# A nanobody against Chloroflexota MutT, change by change

The target is the DNA mismatch repair protein MutT from Chloroflexota.

Target sequence: MEKLNYCSNCSGPIKFLKKHYYCNNCKTIIYLDPKVAVAAIIFQNQSILLVKRAINPSMGSWSFPSGFVDRGEKLEDALKREVMEETNLKIEVSNLIGVYSYNDNPIILCAYEAKVLSGNIKMNHEIDEVKEFLLTELPELAFDHDIQIINDWKKQS

Starting nanobody, numbered sequentially along the chain: QVQLVESGGGSVQAGGSLRLSCAASGSTGNILRMGWYRQAPGKQRELVAAINSDGETNYADFVKGRFTISRDNAKNTVYLQMNSLKPEDTAVYYCKASVRDRQSRFSNVIYWGQGTQVTVSS

Folding the sequences together gives this model.
């Protein structure tokens, strides 16, 4: 959870209530922005590229290559950067598949179709394995939204 | 092909220490990542610690600073120093190597050691 230590207006103490901070001194609510993440469906040769997570949440489970968007960064550029950092693969980003959000989850996830242009697999510390899976032999996926993304992708493809 | 040989397992009392070793041999130039996994009876195999070819490391949350993974590139060997051991750490510990697949740019090949038993008594 992202933590604020002090009120941005008065520098006084703040308290976390539900989904926001509150400053008793200023009598105001301090809102937290949602976080934006991007994920790639890379389908080539009848296979989807997945990564096995080496970090929480869902360490040890398979999911799409993904990561957070930096402030001021285009969604597609963030996805290219994250996939490069995680797998050493250069990708081309194409169609938006959908936007996904959950109750009580600060993340808004934007999923895109993509394809590998170049590179050889090399994992960073976030990734334990990289593997192509035949569409008929997909593993159990880490997140509920992963299933939704696949279903939406299949309807559009 | 890569072969992995583990050593250093055994029995210790709670609070004790062990140092596991995993020596890699064969076509070691394509090793991308090495690590330690463990499996207790009735549980799935789970990551303990791993180290990439660049030296980056990661640890499972349950390690909580008690274990340290390191490597000796000259010997193609990775180590797991396990301190402050708890009965919950009792498991078979497996060395794993992820190797670049020469036939596919988008997958790696996984090699496992035979496993070494670690038993921590109360």
């Amino acid at each position: 959870m992202e933590k604020l230590n002090y009120c941005s207006n008065c520098s006084g103490p703040i308290k976390f209530l539900k989904k926001h901070y509150y400053c008793n001194n200023c009598k105001t609510i301090i809102y937290l922005d949602p976080k934006v993440a991007v994920a790639a469906i890379i389908f080539q040769n009848q296979s989807i590229l997945l990564v096995k997570r080496a970090i929480n949440p869902s360490m040890g489970s398979w999911s799409f290559p993904s990561g957070f968007v930096d402030r001021g960064e285009k969604l597609e550029d963030a996805l290219k950067r994250e996939v490069m950092e995680e797998t050493n693969l250069k990708i081309e980003v194409s169609n938006l598949i959908g936007v996904y959000s959950y109750n009580d989850n600060p993340i808004i996830l934007c999923a895109y179709e993509a394809k590998v242009l170049s590179g050889n697999i090399k994992m960073n510390h976030e990734i334990d394995e990289v593997k192509e899976f035949l569409l008929t032999e997909l593993p159990e996926l880490a997140f509920d939204h992963d299933i939704q993304i696949i279903n939406d992708w299949k309807k559009q493809s | 092909q890569v072969q992995l040989v583990e050593s250093g397992g055994g029995s210790v009392q709670a609070g004790g220490s062990l140092r596991l070793s995993c020596a890699a041999s064969g076509s070691t130039g394509n090793i991308l990542r090495m690590g330690w996994y463990r499996q207790a009876p009735g549980k799935q195999r789970e990551l303990v610690a791993a180290i990439n070819s660049d030296g980056e490391t990661n640890y499972a949350d349950f390690v909580k600073g008690r274990f340290t993974i390191s490597r000796d590139n000259a010997k193609n060997t990775v180590y797991l120093q396990m301190n402050s051991l708890k009965p919950e750490d009792t498991a078979v510990y497996y060395c794993k190597a992820s190797v670049r697949d020469r036939q596919s740019r988008f997958s790696n090949v996984i090699y496992w050691g035979q496993g070494t038993q670690v038993t921590v008594s109360s």

Every structure and binding outcome here is predicted, and none is measured.

## Round 1: T to Q at position 57, F to N at position 106

The binder's T57, in CDR2, only grazes target H125, while F106, in CDR3, rests on target L89, V116 and E132. With both changes, the binder likely ranks far below the starting design, which is kept. No reliable pose emerges. Polar asparagine may suit the largely hydrophobic patch poorly, though neither change is tested alone.

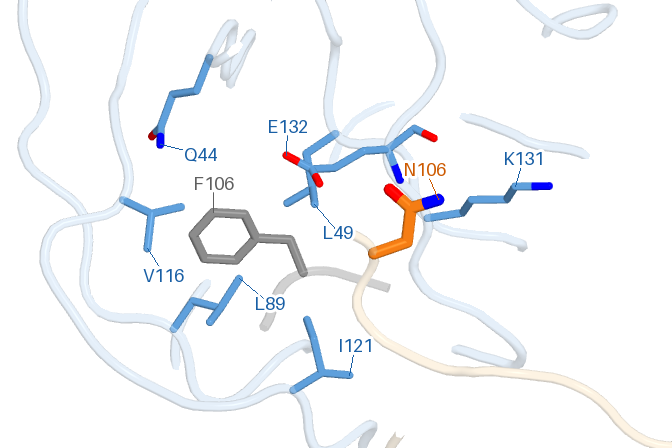
F to N at position 106 on the earlier pose, near target L49, L89 and V116, with the old side chain gray, the new orange and target residues blue. Only one of the repeated predictions is pictured each time, with dashes for its possible hydrogen bonds; some don't hold up in repeat predictions, and the text doesn't count them.

## Round 2: S to T at position 107, N to T at position 108

The binder's S107 hydrogen-bonds to the backbone of target E132, and N108 pairs backbone to backbone with target V130. Predicted affinity goes up, and both threonines are carried forward.

Those bonds persist. T107 also packs against target K131, while T108 meets target M123 and adds a second bond to the V130 backbone. Threonine favors extended chain, which may suit pairing with this target strand.

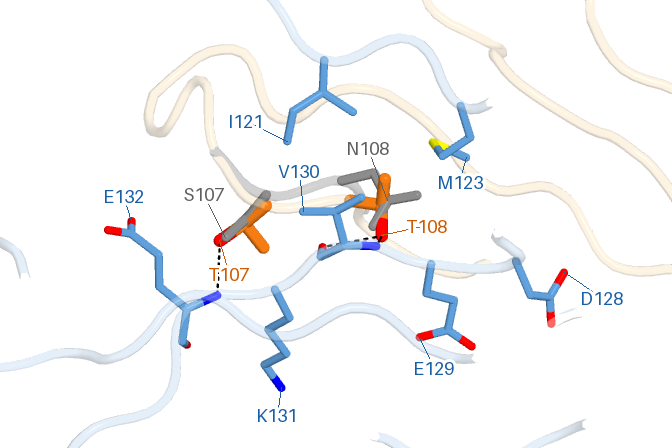
The threonines at positions 107 and 108 beside target M123, V130, K131 and E132.

## Round 3: E to H at position 56, F to R at position 106

The binder's E56 packs and hydrogen-bonds with target H125, and F106 now touches target L49 too. Modelled binding deteriorates sharply against the best design so far, and the pair is dropped. There is no dependable pose. Placing a charge in the hydrophobic patch is a plausible cost, but the histidine may contribute.

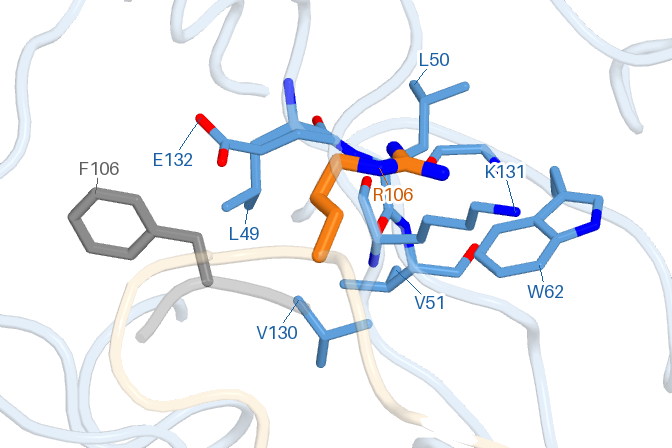
F to R at position 106 on the earlier pose, near target L49, V51 and E132.

## Round 4: T to V at position 107, T to I at position 108

These binder threonines lie against target K131 and M123 and bond to the backbone of E132 and V130. With valine and isoleucine, the binder likely ranks far lower, so the threonines stay. The complex cannot be placed with confidence. Both replacements keep the branched shape but lack a hydroxyl, suggesting that shape alone is insufficient.

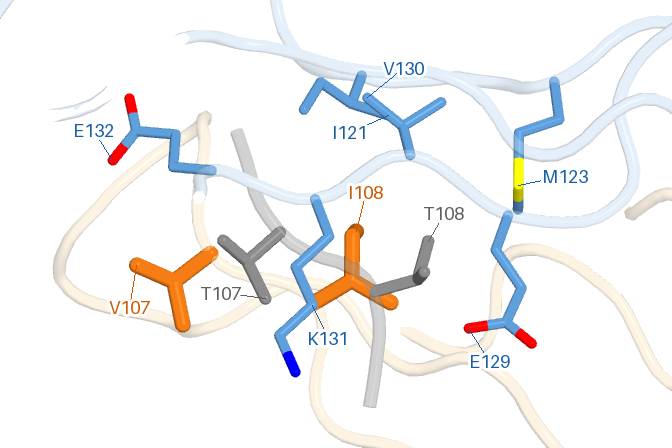
V107 and I108 near target M123, V130, K131 and E132.

## Round 5: R to T at position 105

The binder's R105 only brushes target V116 and the stretch from S118 to I121. Predicted affinity rises, and the threonine is kept.

T105 packs and hydrogen-bonds with target N120, bonds to the G119 backbone and pairs backbone to backbone with I121. A shorter side chain probably lets CDR3 settle against this loop, outweighing the contacts that binder F106 and T107 lose.

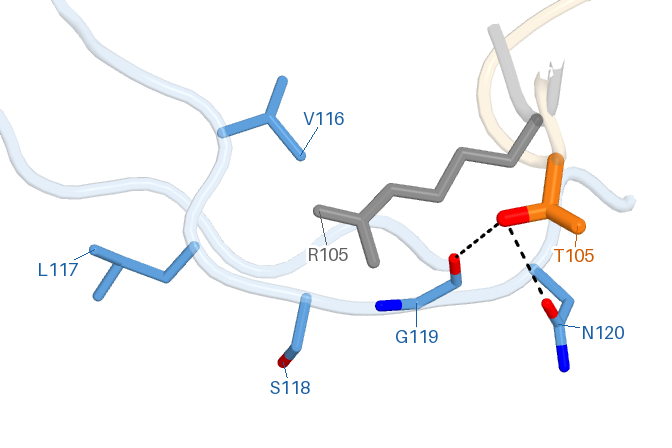
R to T at position 105 beside target G119 and N120.

## Round 6: N to K at position 58

The binder's N58 bridges the backbones of target A54 and H125. Computed binding falls steeply with lysine, which is discarded.

K58 holds only A54. Binder Y37 loses its bond to target D128, and binder L47 leaves target M59. The long, charged side chain seems to unsettle its neighbors, despite new bonds elsewhere.

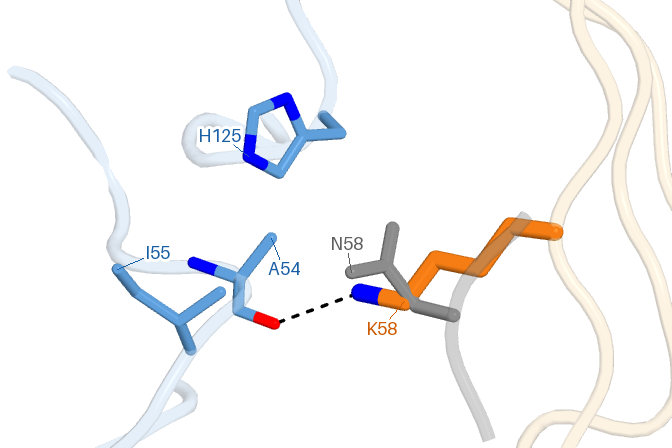
N to K at position 58 near target A54, I55 and H125.

## Round 7: S to N at position 104, F to I at position 106

The binder's S104 has no lasting contact, and F106 covers target L89, V116, S118 and G119. With these changes, the binder likely ranks above the best design so far, and both are adopted.

N104 hydrogen-bonds to target E132, and I106 nestles against target L49, L89 and V116, although binder T105 lets go of G119. The new bond, the compact hydrophobic fit or both could explain the gain.

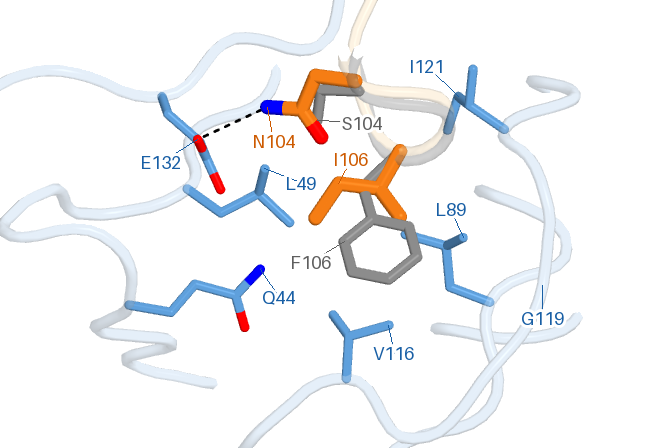
N104 and I106 with target L49, L89, V116 and E132.

## Round 8: T to P at position 105

The binder's T105 engages target N120 and the I121 backbone. Predicted affinity stays about the same, and threonine remains.

P105 loses the hydrogen bond to N120 but preserves the packing and backbone pairing. A close fit apparently matters more here than the hydroxyl.

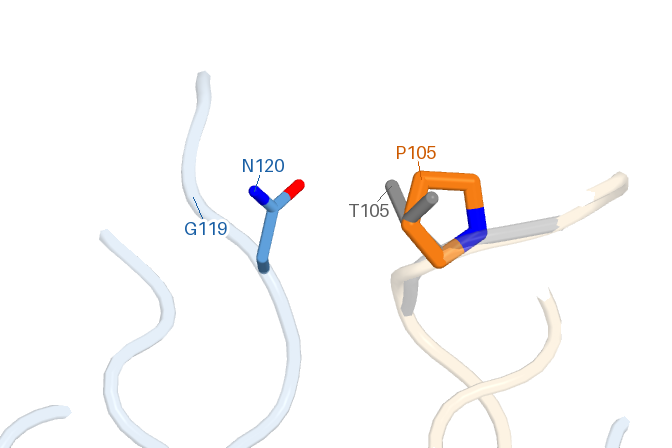
T to P at position 105 beside target G119 and N120.

## Round 9: L to R at position 32, N to D at position 52

The binder's L32, in CDR1, leans on target I121, K122 and M123, while N52 bonds to the backbone of target M123 and N124. Modelled binding worsens greatly, and neither change is kept. No credible pose is found. Arginine may disrupt hydrophobic packing, and aspartate's side chain cannot donate hydrogen bonds as asparagine's does.

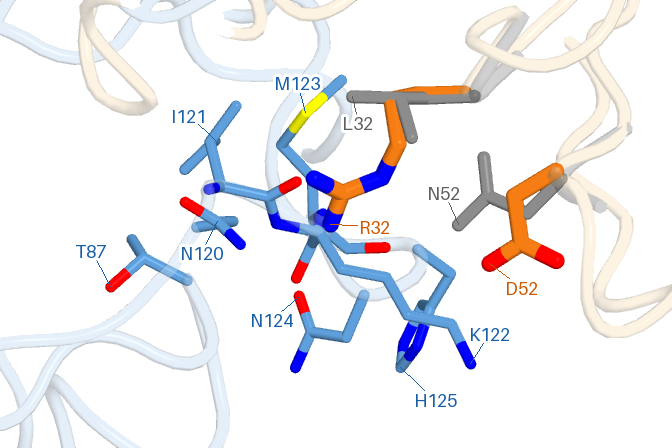
R32 and D52 on the earlier pose, near target I121, K122, M123 and N124.

## Round 10: S to Q at position 53, S to D at position 98

The binder's S53 skims target K122, and S98 bonds to the backbone of target D128. With this pair, the binder likely ranks far below the best design so far, which stands.

Q53 remains peripheral. D98 trades the backbone bond for packing on target M123, and binder R33 loses its salt bridge to D128. An extra acid beside target D128 and E129 probably disturbs this charged network.

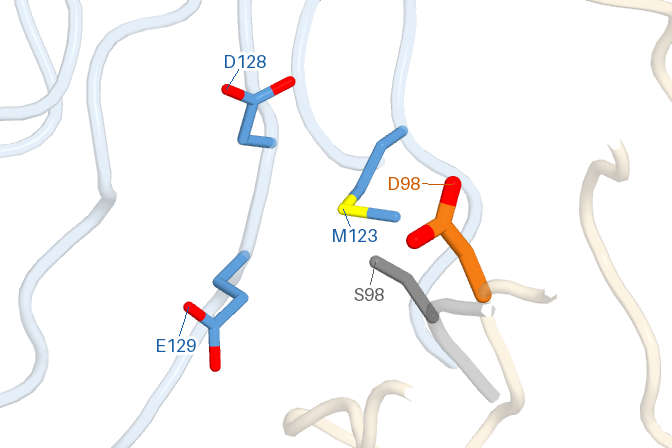
S to D at position 98 near target M123, D128 and E129.

## Round 11: N to S at position 58, T to P at position 107

The binder's N58 holds target A54 and H125, and T107 packs against target K131 and E132. Predicted affinity drops sharply, and the variant is set aside.

S58 retains only the H125 backbone bond, P107 hardly reaches the strand, and binder N104 loses target E132. Proline may distort the pairing, though serine could share the blame.

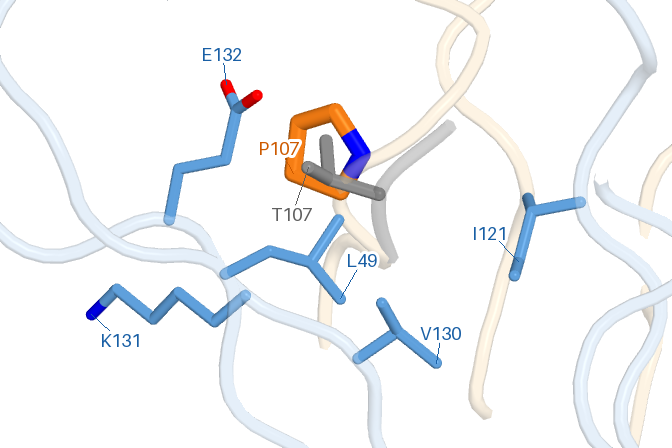
T to P at position 107 near target V130, K131 and E132.

## Round 12: E to I at position 56, I to P at position 110

The binder's E56 packs against target H125 and bonds to its backbone, while I110 rests on target E129. Computed binding holds roughly steady, and the changes are not adopted.

Both new residues retain their packing. The H125 bond disappears, perhaps offset by new bonds from binder S98 and T108 to E129.

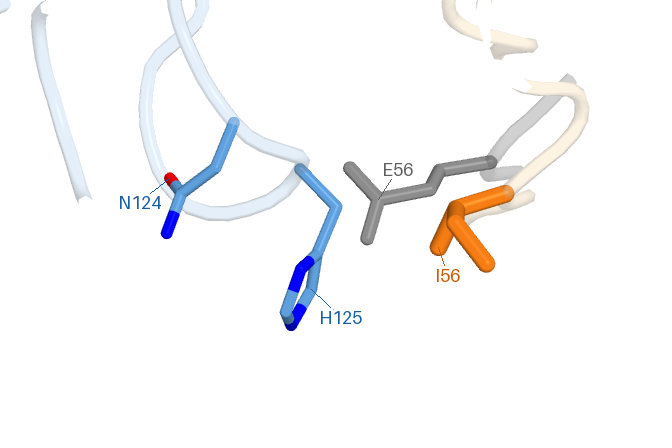
E to I at position 56 beside target N124 and H125.

## Round 13: T to I at position 108, I to N at position 110

The binder's T108 touches target I121 and M123 and bonds twice to V130, while I110 contacts target E129. With both replaced, the binder likely ranks far lower, so the originals stay. The pose is unresolved. As in round 4, isoleucine at 108 may be too bulky and nonpolar, but it is never tested alone.

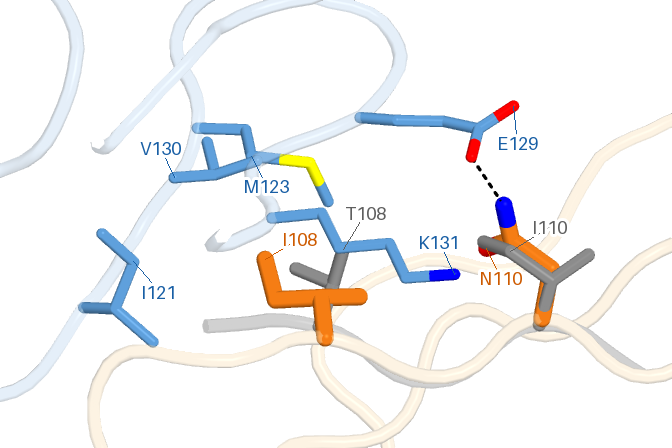
I108 and N110 near target I121, M123, E129 and V130.

## Round 14: T to L at position 57, N to T at position 58

The binder's T57 sits at the fringe of target H125, and N58 links that residue with target A54. Predicted affinity is essentially unchanged, and the best design so far is retained.

L57 stays marginal, and T58 keeps only the H125 backbone bond. Binder N52 loses both its backbone bonds, and the contacts do not explain why this costs so little.

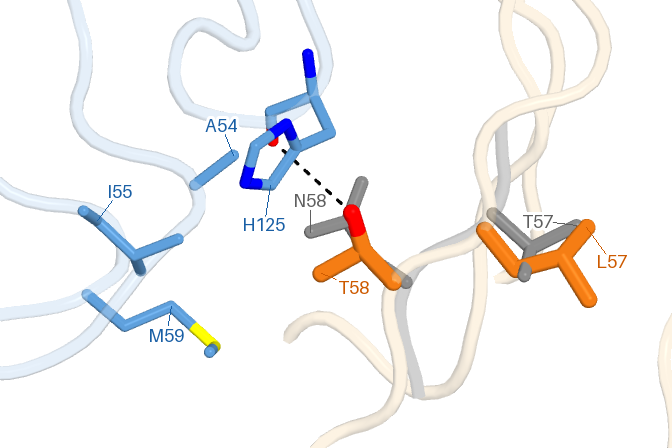
L57 and T58 near target A54, M59 and H125.

## Round 15: L to F at position 32, T to Y at position 107

The binder's L32 lies along target I121 to M123, and T107 against target K131 and E132. Modelled binding deteriorates severely, and both changes are dropped. No trustworthy pose results. Either aromatic ring may crowd its site.

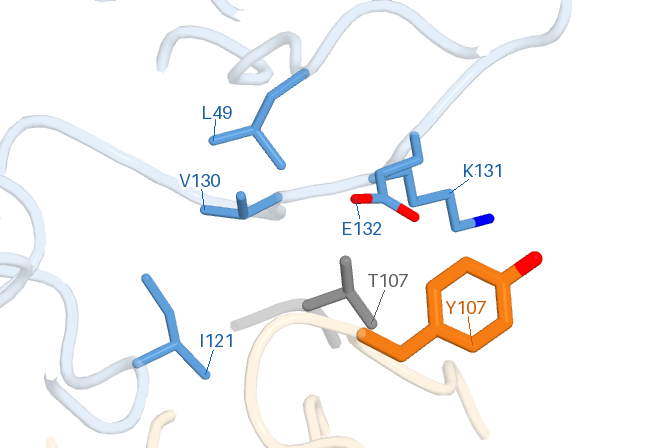
T to Y at position 107 on the earlier pose, near target V130, K131 and E132.

## The resulting design

The best design overall comes from round 7 and carries N104, T105, I106, T107 and T108. It is predicted to bind far better than the start, with a confidently modelled interface.

Its sequence: QVQLVESGGGSVQAGGSLRLSCAASGSTGNILRMGWYRQAPGKQRELVAAINSDGETNYADFVKGRFTISRDNAKNTVYLQMNSLKPEDTAVYYCKASVRDRQNTITTVIYWGQGTQVTVSS

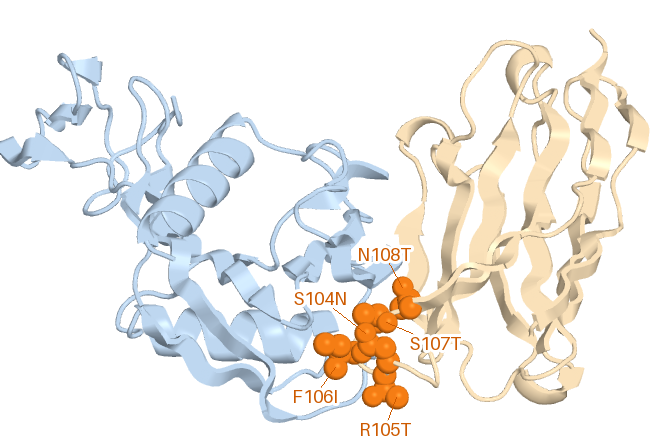
The final complex, with the target pale blue, the binder pale orange and the changed side chains as orange spheres.

## What the predictions favor

The predictions favor a CDR3 that fits closely between the target's G119 to I121 loop and its V130 to E132 strand. On the binder, that means a compact residue at 105, a hydrophobic one at 106 facing target L49, L89 and V116, and threonines at 107 and 108. Asparagine at 104 can reach target E132.

Binder R33, Y37, K96 and S98 supply positive charge and hydrogen bonds to target D128 and E129. Leucine at 32 covers target I121 to M123, and a small polar residue at 58 holds the H125 backbone. Positions 56, 57 and 110 tolerate some substitutions.

Lysine at 58 is disfavored on its own. On the weaker evidence of paired changes, the predictions also argue against polar or charged residues at 106, isoleucine at 108, valine, proline or tyrosine at 107, arginine or phenylalanine at 32, and aspartate at 52 or 98.